User: The target is an acetyltransferase from Betaproteobacteria, possibly one domain of the full protein: MSPTRPIASGAHLQHPGHALPYDDGTSIHLRLIEPDDFEREREFVEGLSPRTSYQRLMSVRKPTADELFRWTHIDRSREGAVVATVTIDGRERQVGVARYVMEGADGEAEFAMVIGDEWQGQGLGAQLLSALIELAKQSGVRRLYGNTLSENNAMRSLGRRFGFRQSREPGEAIITMLSLNLLPES
The starting binder is a 69-residue minibinder: EEERLTPEEASRLMRLFLRFLQDNFGLEVMSGKARKLIKKFIRKAPGMTFDELMEAFREFLRELNADFR

Predicted structure:
């Protein structure tokens, strides 16, 4: 394997033939998050605000500078983050992210994934999840787990395709845990 | 005069709220903290008025955004 190629090199993290269908001249790149993503992360999180008839009901706070700093200046020995970006009019913009954080010393990591609503349903989830799994393996994660809504059939189906097992606590119908054992390196 | 939500009404509103989160905040996989907050909220929703439930949704949403990292 070639450890000299950083995952942040875009198409290598995601195989080159997986350009998502979008405007001509636009392609989606997957890479590791970087400190320079501070403003891209701000714009992404603030752009998740609802634009529907729910906006009076659902007030959304803006992320603080401290939160944005922590989200873009991660401790790579314990955390991983893969961003999905597009370039529009010469500007790179974040459209999704997948992250994990290792919990303690036993190689377990919790993951989360957020995809901008304009980009849902276009295969980005599979690409982000695949990239995050590879990053987690390289970082020594032994088990990756996360929680999704039980009604999110697309995410649950995606988890099954990647080998995640599903479980729920007794009496809990709304949230499903997805869990994947990552085999130790030999 | 305030009407309290029945268990059935609360369940229906909760499902709509959670669907809203999925559709509008891009949450495909949530943190364990968010999961615990959702469970706590589900347990308390029966017996609230609609206005009380909506305020609880707003508070939950503020806390949930902190968990995206």
């Amino acid at each position: 394997m070639s450890p000299t190629r950083p995952i942040a090199s875009g198409a290598h993290l995601q195989h080159p033939g997986h350009a998502l269908p979008y405007d001509d001249g636009t392609s989606i790149h997957l890479r590791l998050i970087e400190p320079d993503d501070f403003e891209r992360e701000r714009e992404f999180v603030e752009g998740l605000s609802p634009r529907t008839s729910y906006q009076r009901l659902m007030s959304v706070r803006k992320p603080t500078a401290d939160e944005l700093f922590r989200w873009t200046h991660i401790d790579r020995s314990r955390e991983g983050a893969v961003v999905a970006t597009v370039t529009i009019d010469g500007r790179e913009r974040q459209v999704g992210v997948a992250r994990y954080v290792m919990e303690g010393a036993d190689g377990e990591a919790e993951f989360a994934m957020v995809i901008g609503d304009e980009w849902q349903g276009q295969g980005l989830g599979a690409q982000l999840l695949s990239a995050l799994i590879e990053l987690a393996k390289q970082s020594g994660v032994r088990r990756l787990y996360g929680n999704t809504l039980s009604e999110n059939n697309a995410m649950r189906s995606l988890g099954r395709r990647f080998g995640f097992r599903q479980s729920r606590e007794p009496g809990e119908a709304i949230i499903t845990m997805l869990s994947l054992n990552l085999l130790p390196e030999s | 005069e305030e009407e309290r939500l029945t268990p059935e009404e609360a369940s229906r509103l909760m499902r709509l709220f959670l669907r809203f989160l999925q559709d509008n905040f891009g949450l495909e996989v949530m943190s364990g903290k968010a999961r615990k907050l959702i469970k706590k909220f589900i347990r308390k929703a029966p017996g609230m008025t609609f206005d009380e439930l909506m305020e609880a949704f707003r508070e939950f949403l503020r806390e949930l955004n902190a968990d995206f990292r």
What does the binding site look like?

Reply: It mixes greasy and charged surface. Target F44, V45, L48, W71 and V97 offer hydrophobic area; strand residues 110-115 and 145-149 offer backbone as well as side chains. R61, R70 and R99 are positive, while E110, E169 and E172 are negative. All structures and outcomes discussed here are computed, and none has been measured. The model cannot place the starting binder reliably, so its contacts are unknown.

User: Take the mutant M14W/L27Y/R35Q, with changes in helix 1, a loop and helix 2. How does it do?

Reply: It is a predicted loss, so the start remains the best design so far. Two side chains become aromatic and R35 gives up its positive charge for a neutral amide. Neither version has a trustworthy pose, so contacts cannot explain the result or separate the three mutations.

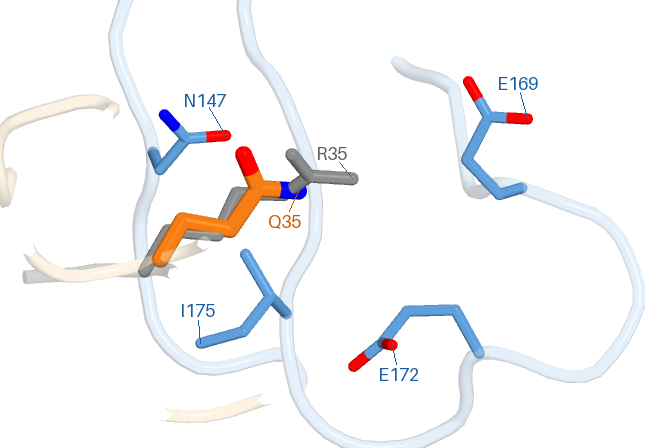
R35Q, with the old side chain in gray, the new one in orange and target N147, E169, E172 and I175 in blue. Here and below, any dashes link polar atoms that lie close in one sampled model; some don't hold up in repeat predictions, and the text doesn't count them.

User: What about L18F, in the middle of helix 1?

Reply: There is essentially no predicted change, and the start is kept. Phenylalanine is larger than leucine and aromatic, but both are hydrophobic. With no dependable pose before or after, the model shows no contact that this swap makes or breaks.

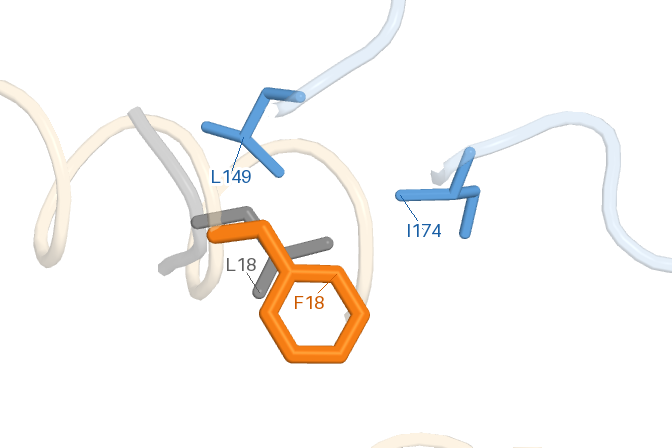
L18F beside target L149 and I174.

User: And V29L/R35Q/F57M, which touches strand 1, helix 2 and helix 3?

Reply: The prediction is a loss, and none of the three is carried forward. V29L lengthens a greasy side chain, R35Q removes a charge and F57M replaces an aromatic ring with a flexible chain. The binder is still not placed with confidence, so the blame cannot be assigned.

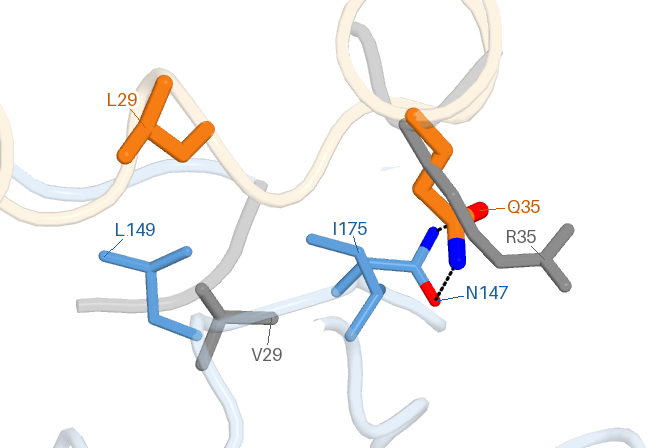
V29L and R35Q near target N147, L149 and I175, with the old binder laid onto the new pose.

User: R35L changes helix 2 alone. What happens?

Reply: Its predicted standing is about level with the start, which stays in place. L35 is modelled against target N147 and I175. Leucine can offer I175 a greasy contact, but it has no charge for the nearby acids; perhaps these effects offset each other. R35 has no reliable starting pose for comparison.

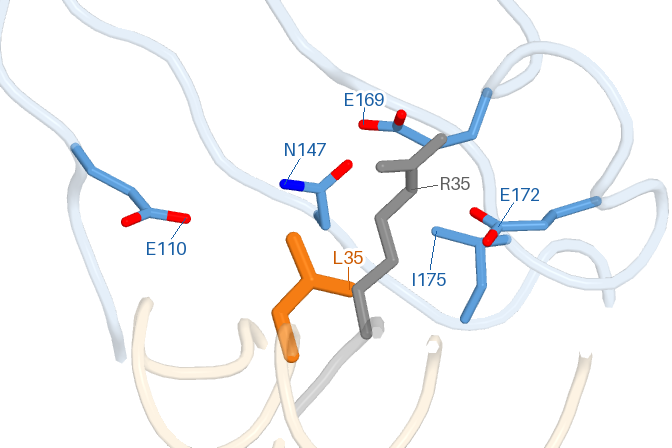
R35L among target E110, N147, E169, E172 and I175.

User: How does L27M/V29L/M30Y fare, from the loop into strand 1?

Reply: This mutant is a predicted loss and is dropped. The first two mutations swap one hydrophobic side chain for another, while M30Y brings in a ring with a polar hydroxyl. No reliable contacts appear on either side of the comparison, so the cause stays open.

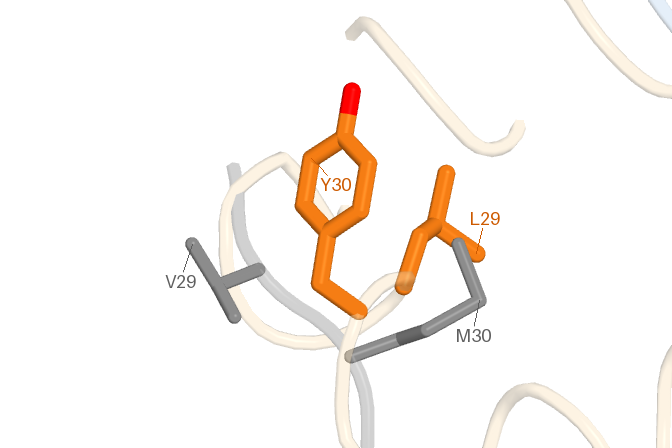
M30Y and V29L with the old binder laid onto the new pose, where no target residue is close enough to be drawn.

User: Q22I/R62L makes helix 1 and helix 3 greasier. Does the model favor it?

Reply: No, it predicts a loss, and the start stands. Q22I removes a polar amide and R62L a positive charge. Losing polarity may hurt, but without a firm pose that is only a possibility, and the two mutations cannot be told apart.

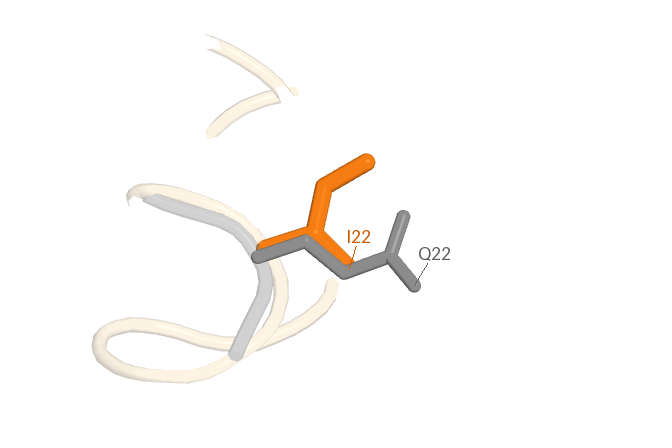
Q22I with the old binder laid onto the new pose, where no target residue is close enough to be drawn.

User: Next, G26S/R58A/L61E, in a loop and at two points of helix 3?

Reply: Again a predicted loss, with nothing carried forward. G26S adds a small polar group, R58A trims away a charged chain, and L61E turns a greasy residue negative. The unsettled pose hides which of these matters.

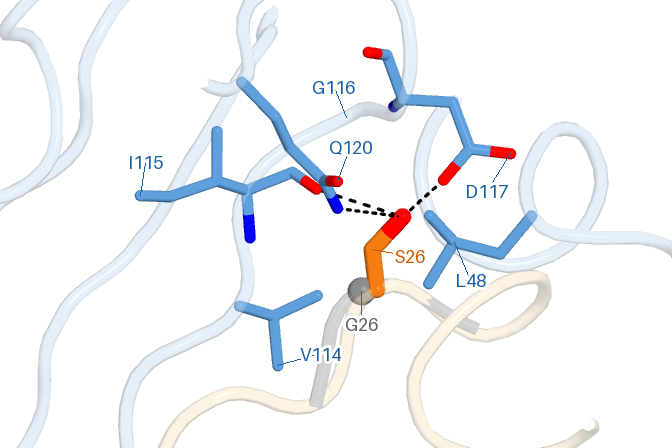
G26S near target L48, V114, I115, G116, D117 and Q120.

User: D23E, near the end of helix 1?

Reply: No meaningful change is predicted, so D23 stays. Glutamate keeps the negative charge and is only slightly longer, which may be why little happens. No dependable contact is available to test that.

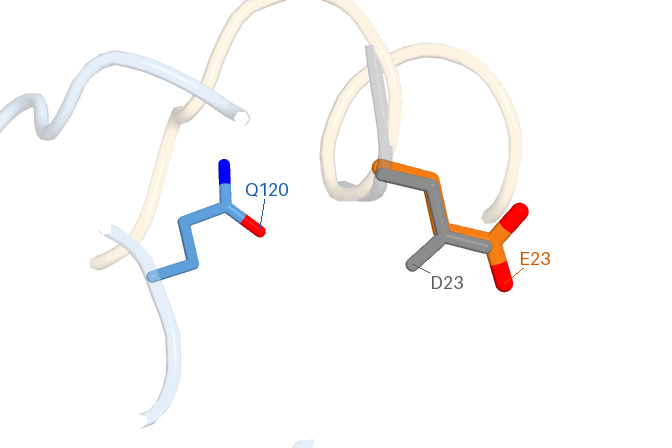
D23E beside target Q120.

User: M30I, in strand 1?

Reply: It comes out roughly even with the start, and M30 is retained. Isoleucine is hydrophobic like methionine, but branched and stiffer. The model still cannot settle how the binder sits, so the contacts say nothing more.

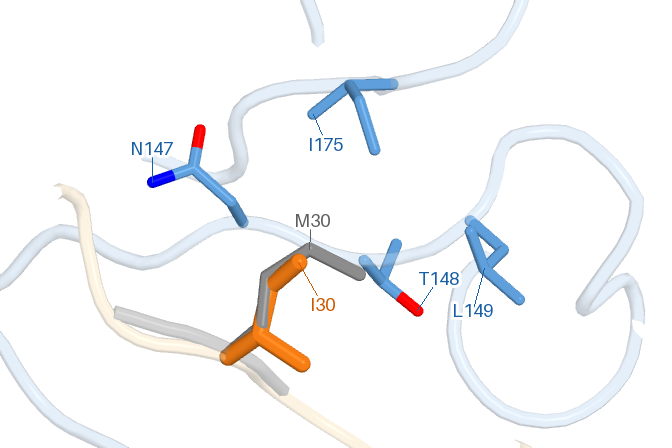
M30I near target N147, T148, L149 and I175.

User: M30F/N65Q puts a ring at the same strand position and lengthens an amide in helix 3. What is the result?

Reply: A predicted gain, and both mutations carry forward. The binder now has a confident modelled pose. F30 pairs backbone to backbone with target N147, and its side chain lies against N147, T148, L149 and I175. The Q65 side chain hydrogen-bonds to the backbone of target R61. The broad ring probably suits this partly greasy patch, but the two mutations are not tested separately.

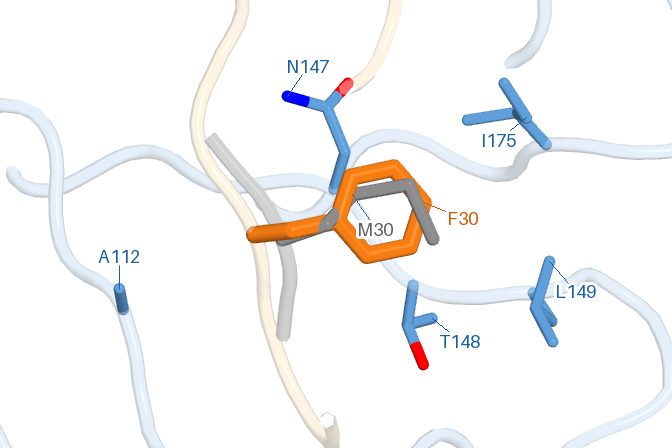
M30F against target A112, N147, T148, L149 and I175.

User: On that new background, F25L shrinks a side chain in helix 1. Better or worse?

Reply: Better: a predicted gain, so L25 is kept. F25 touches target L48, S49, P50 and V60, whereas L25 keeps only L48 and V60. Q22 gains a backbone hydrogen bond to target Q120. Leucine's smaller bulk may fit better, though the shorter contact list does not itself explain the gain.

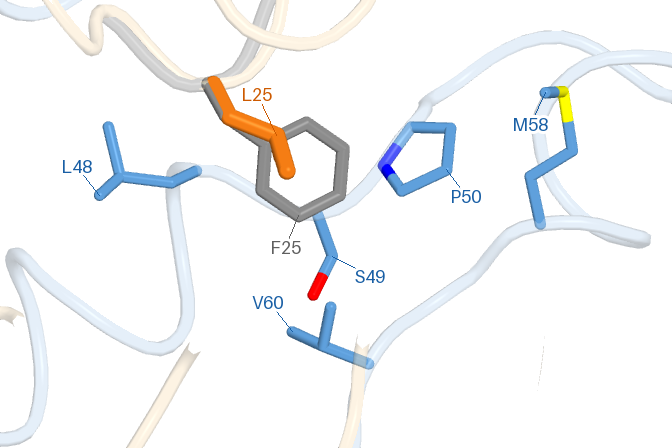
F25L beside target L48, S49, P50, M58 and V60.

User: What does E28P/F30I/R62A do, with two changes in strand 1 and one in helix 3?

Reply: It causes a large predicted loss, and the confident pose disappears. Before, E28 pairs with target M113 through the backbone and reaches N152 with its side chain; F30 holds the N147 strand; R62 lies along R61. Proline restricts backbone hydrogen bonding, a likely problem in a pairing strand, but the three mutations share the result. The best design so far keeps E28, F30 and R62.

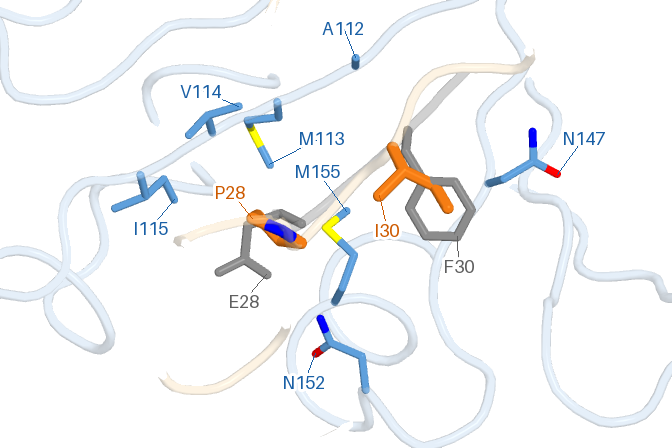
E28P and F30I near target A112, M113, V114, I115, N147, N152 and M155.

User: G32R/L61F, at the start of helix 2 and in helix 3?

Reply: A predicted loss, so G32 and L61 remain. That is surprising from the contacts: R32 forms salt bridges with target E103 and E110 and a hydrogen bond to Y145, while F61 moves from M58 to V60. Elsewhere, Q22 loses its bond to Q120, and R35 its packing on E169. The contacts do not settle why the losses outweigh the gains.

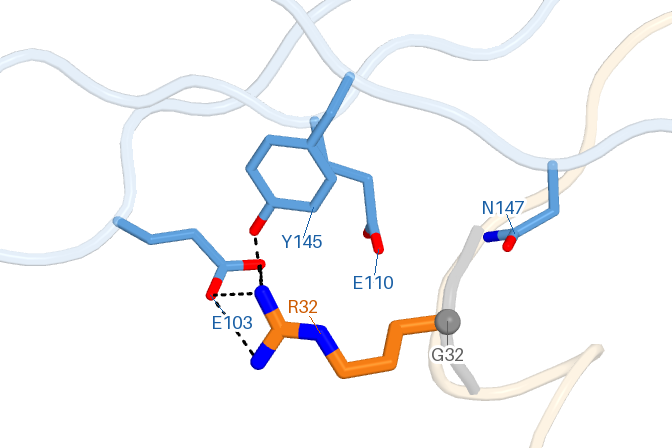
G32R among target E103, E110, Y145 and N147.

User: And V29I/A66R, in strand 1 and helix 3?

Reply: This is also a predicted loss, and neither mutation is kept. I29 preserves V29's contacts with target F111, A112, M113, G146 and M155 and adds N147. R66, however, sits close to target R61, where like charges should repel. That is a plausible cause, not an isolated one.

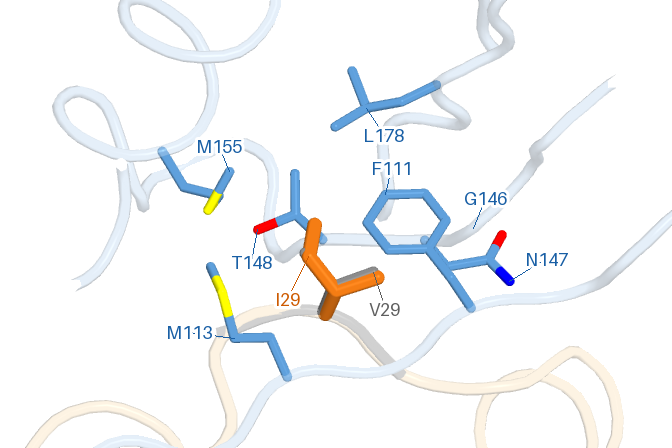
V29I beside target F111, M113, G146, N147, T148, M155 and L178.

User: R69F swaps a charge for a ring in the loop at the binder's tail. Does that pay?

Reply: Yes, it is a predicted gain, and F69 joins the best design so far. R69 has a salt bridge with target E79 and packs on W71, R99 and V101. F69 gives up that bridge but covers F44, V45, W71, V97, R99 and V114, keeping the backbone bond to R99. Greasy, aromatic surface probably favors a ring here.

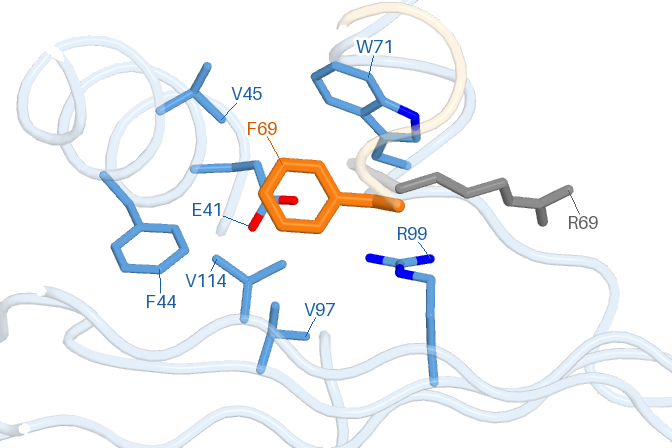
R69F against target E41, F44, V45, W71, V97, R99 and V114.

User: E28G strips one side chain from strand 1. What does that show?

Reply: It is a predicted loss, so E28 stays. G28 keeps the backbone bonds to target M113 and T148 but loses packing on M113 and I115 and the side-chain bond to N152. R35 also loses its hydrogen bond to N147. Since this mutation stands alone, it suggests that E28's side chain matters beyond the strand pairing.

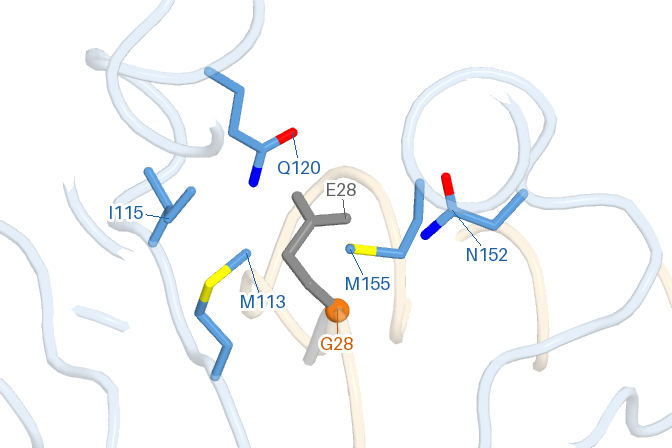
E28G near target M113, I115, Q120, N152 and M155.

User: Then G32S/L61M/R62D, in helix 2 and helix 3?

Reply: A predicted gain, with all three carried forward. S32 keeps the backbone bond to target E110 and adds one from its side chain. M61 packs on V60, and D62 forms a salt bridge with R61, which R62 scarcely touches. Opposite charge is a sensible reason for the last contact, but the credit is shared. K39 also gains a salt bridge with E172, while L18 loses L149.

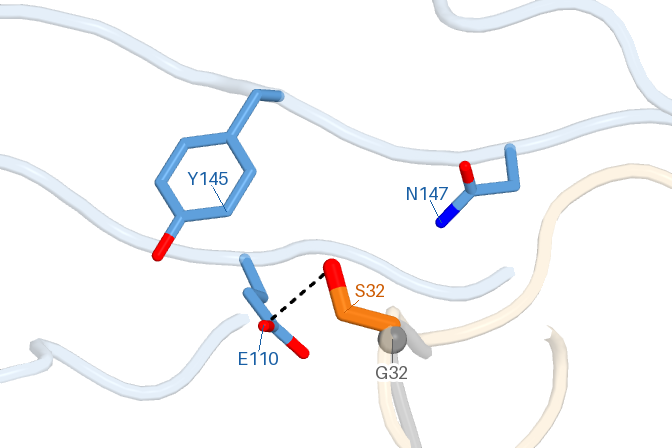
G32S beside target E110, Y145 and N147.

User: So which design ends up best, and how does it compare with the start?

Reply: The last mutant is the best overall, with a large predicted gain over the start and a confident modelled interface. It carries M30F, N65Q, F25L, R69F, G32S, L61M and R62D.
Its sequence is: EEERLTPEEASRLMRLFLRFLQDNLGLEVFSSKARKLIKKFIRKAPGMTFDELMEAFREFMDELQADFF

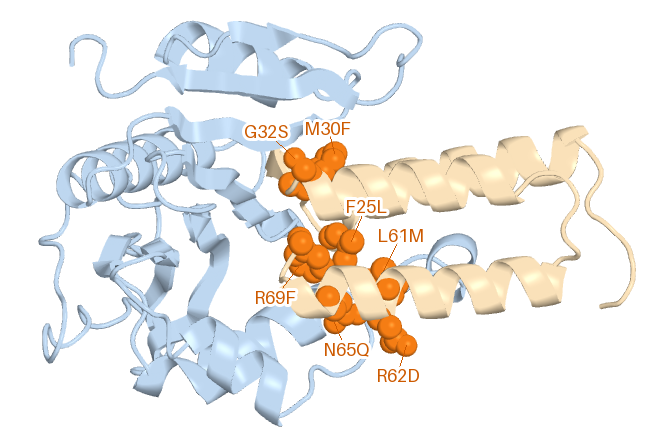
The whole final complex, with the target in pale blue, the binder in pale orange and the side chains that differ from the start as orange spheres.

User: What does this target want from a binder?

Reply: The predictions favor a strand that pairs with target M113 and N147. At position 28, they favor glutamate over glycine; proline appears only in a badly losing combination. Position 30 seems to want phenylalanine: isoleucine alone brings no gain, though phenylalanine's success is shared with N65Q. V29 is best left alone, since leucine and isoleucine appear only in losing combinations.

At the tail, an aromatic residue at 69 suits the greasy surface around F44, W71 and V97, with F68 alongside it in the final model. Leucine suits position 25, facing L48.

Around target R61, the final model uses an acid at 62 and an amide at 65. Avoid adding positive charge there, although A66R was tested only with V29I. Near E169 and E172, R35 and K39 form salt bridges, but R35L alone is neutral before the pose settles, so the need for arginine is unproven. At 32, small, polar serine is in a winning combination and arginine in a losing one, despite arginine's extra salt bridges. More contacts do not guarantee a better prediction.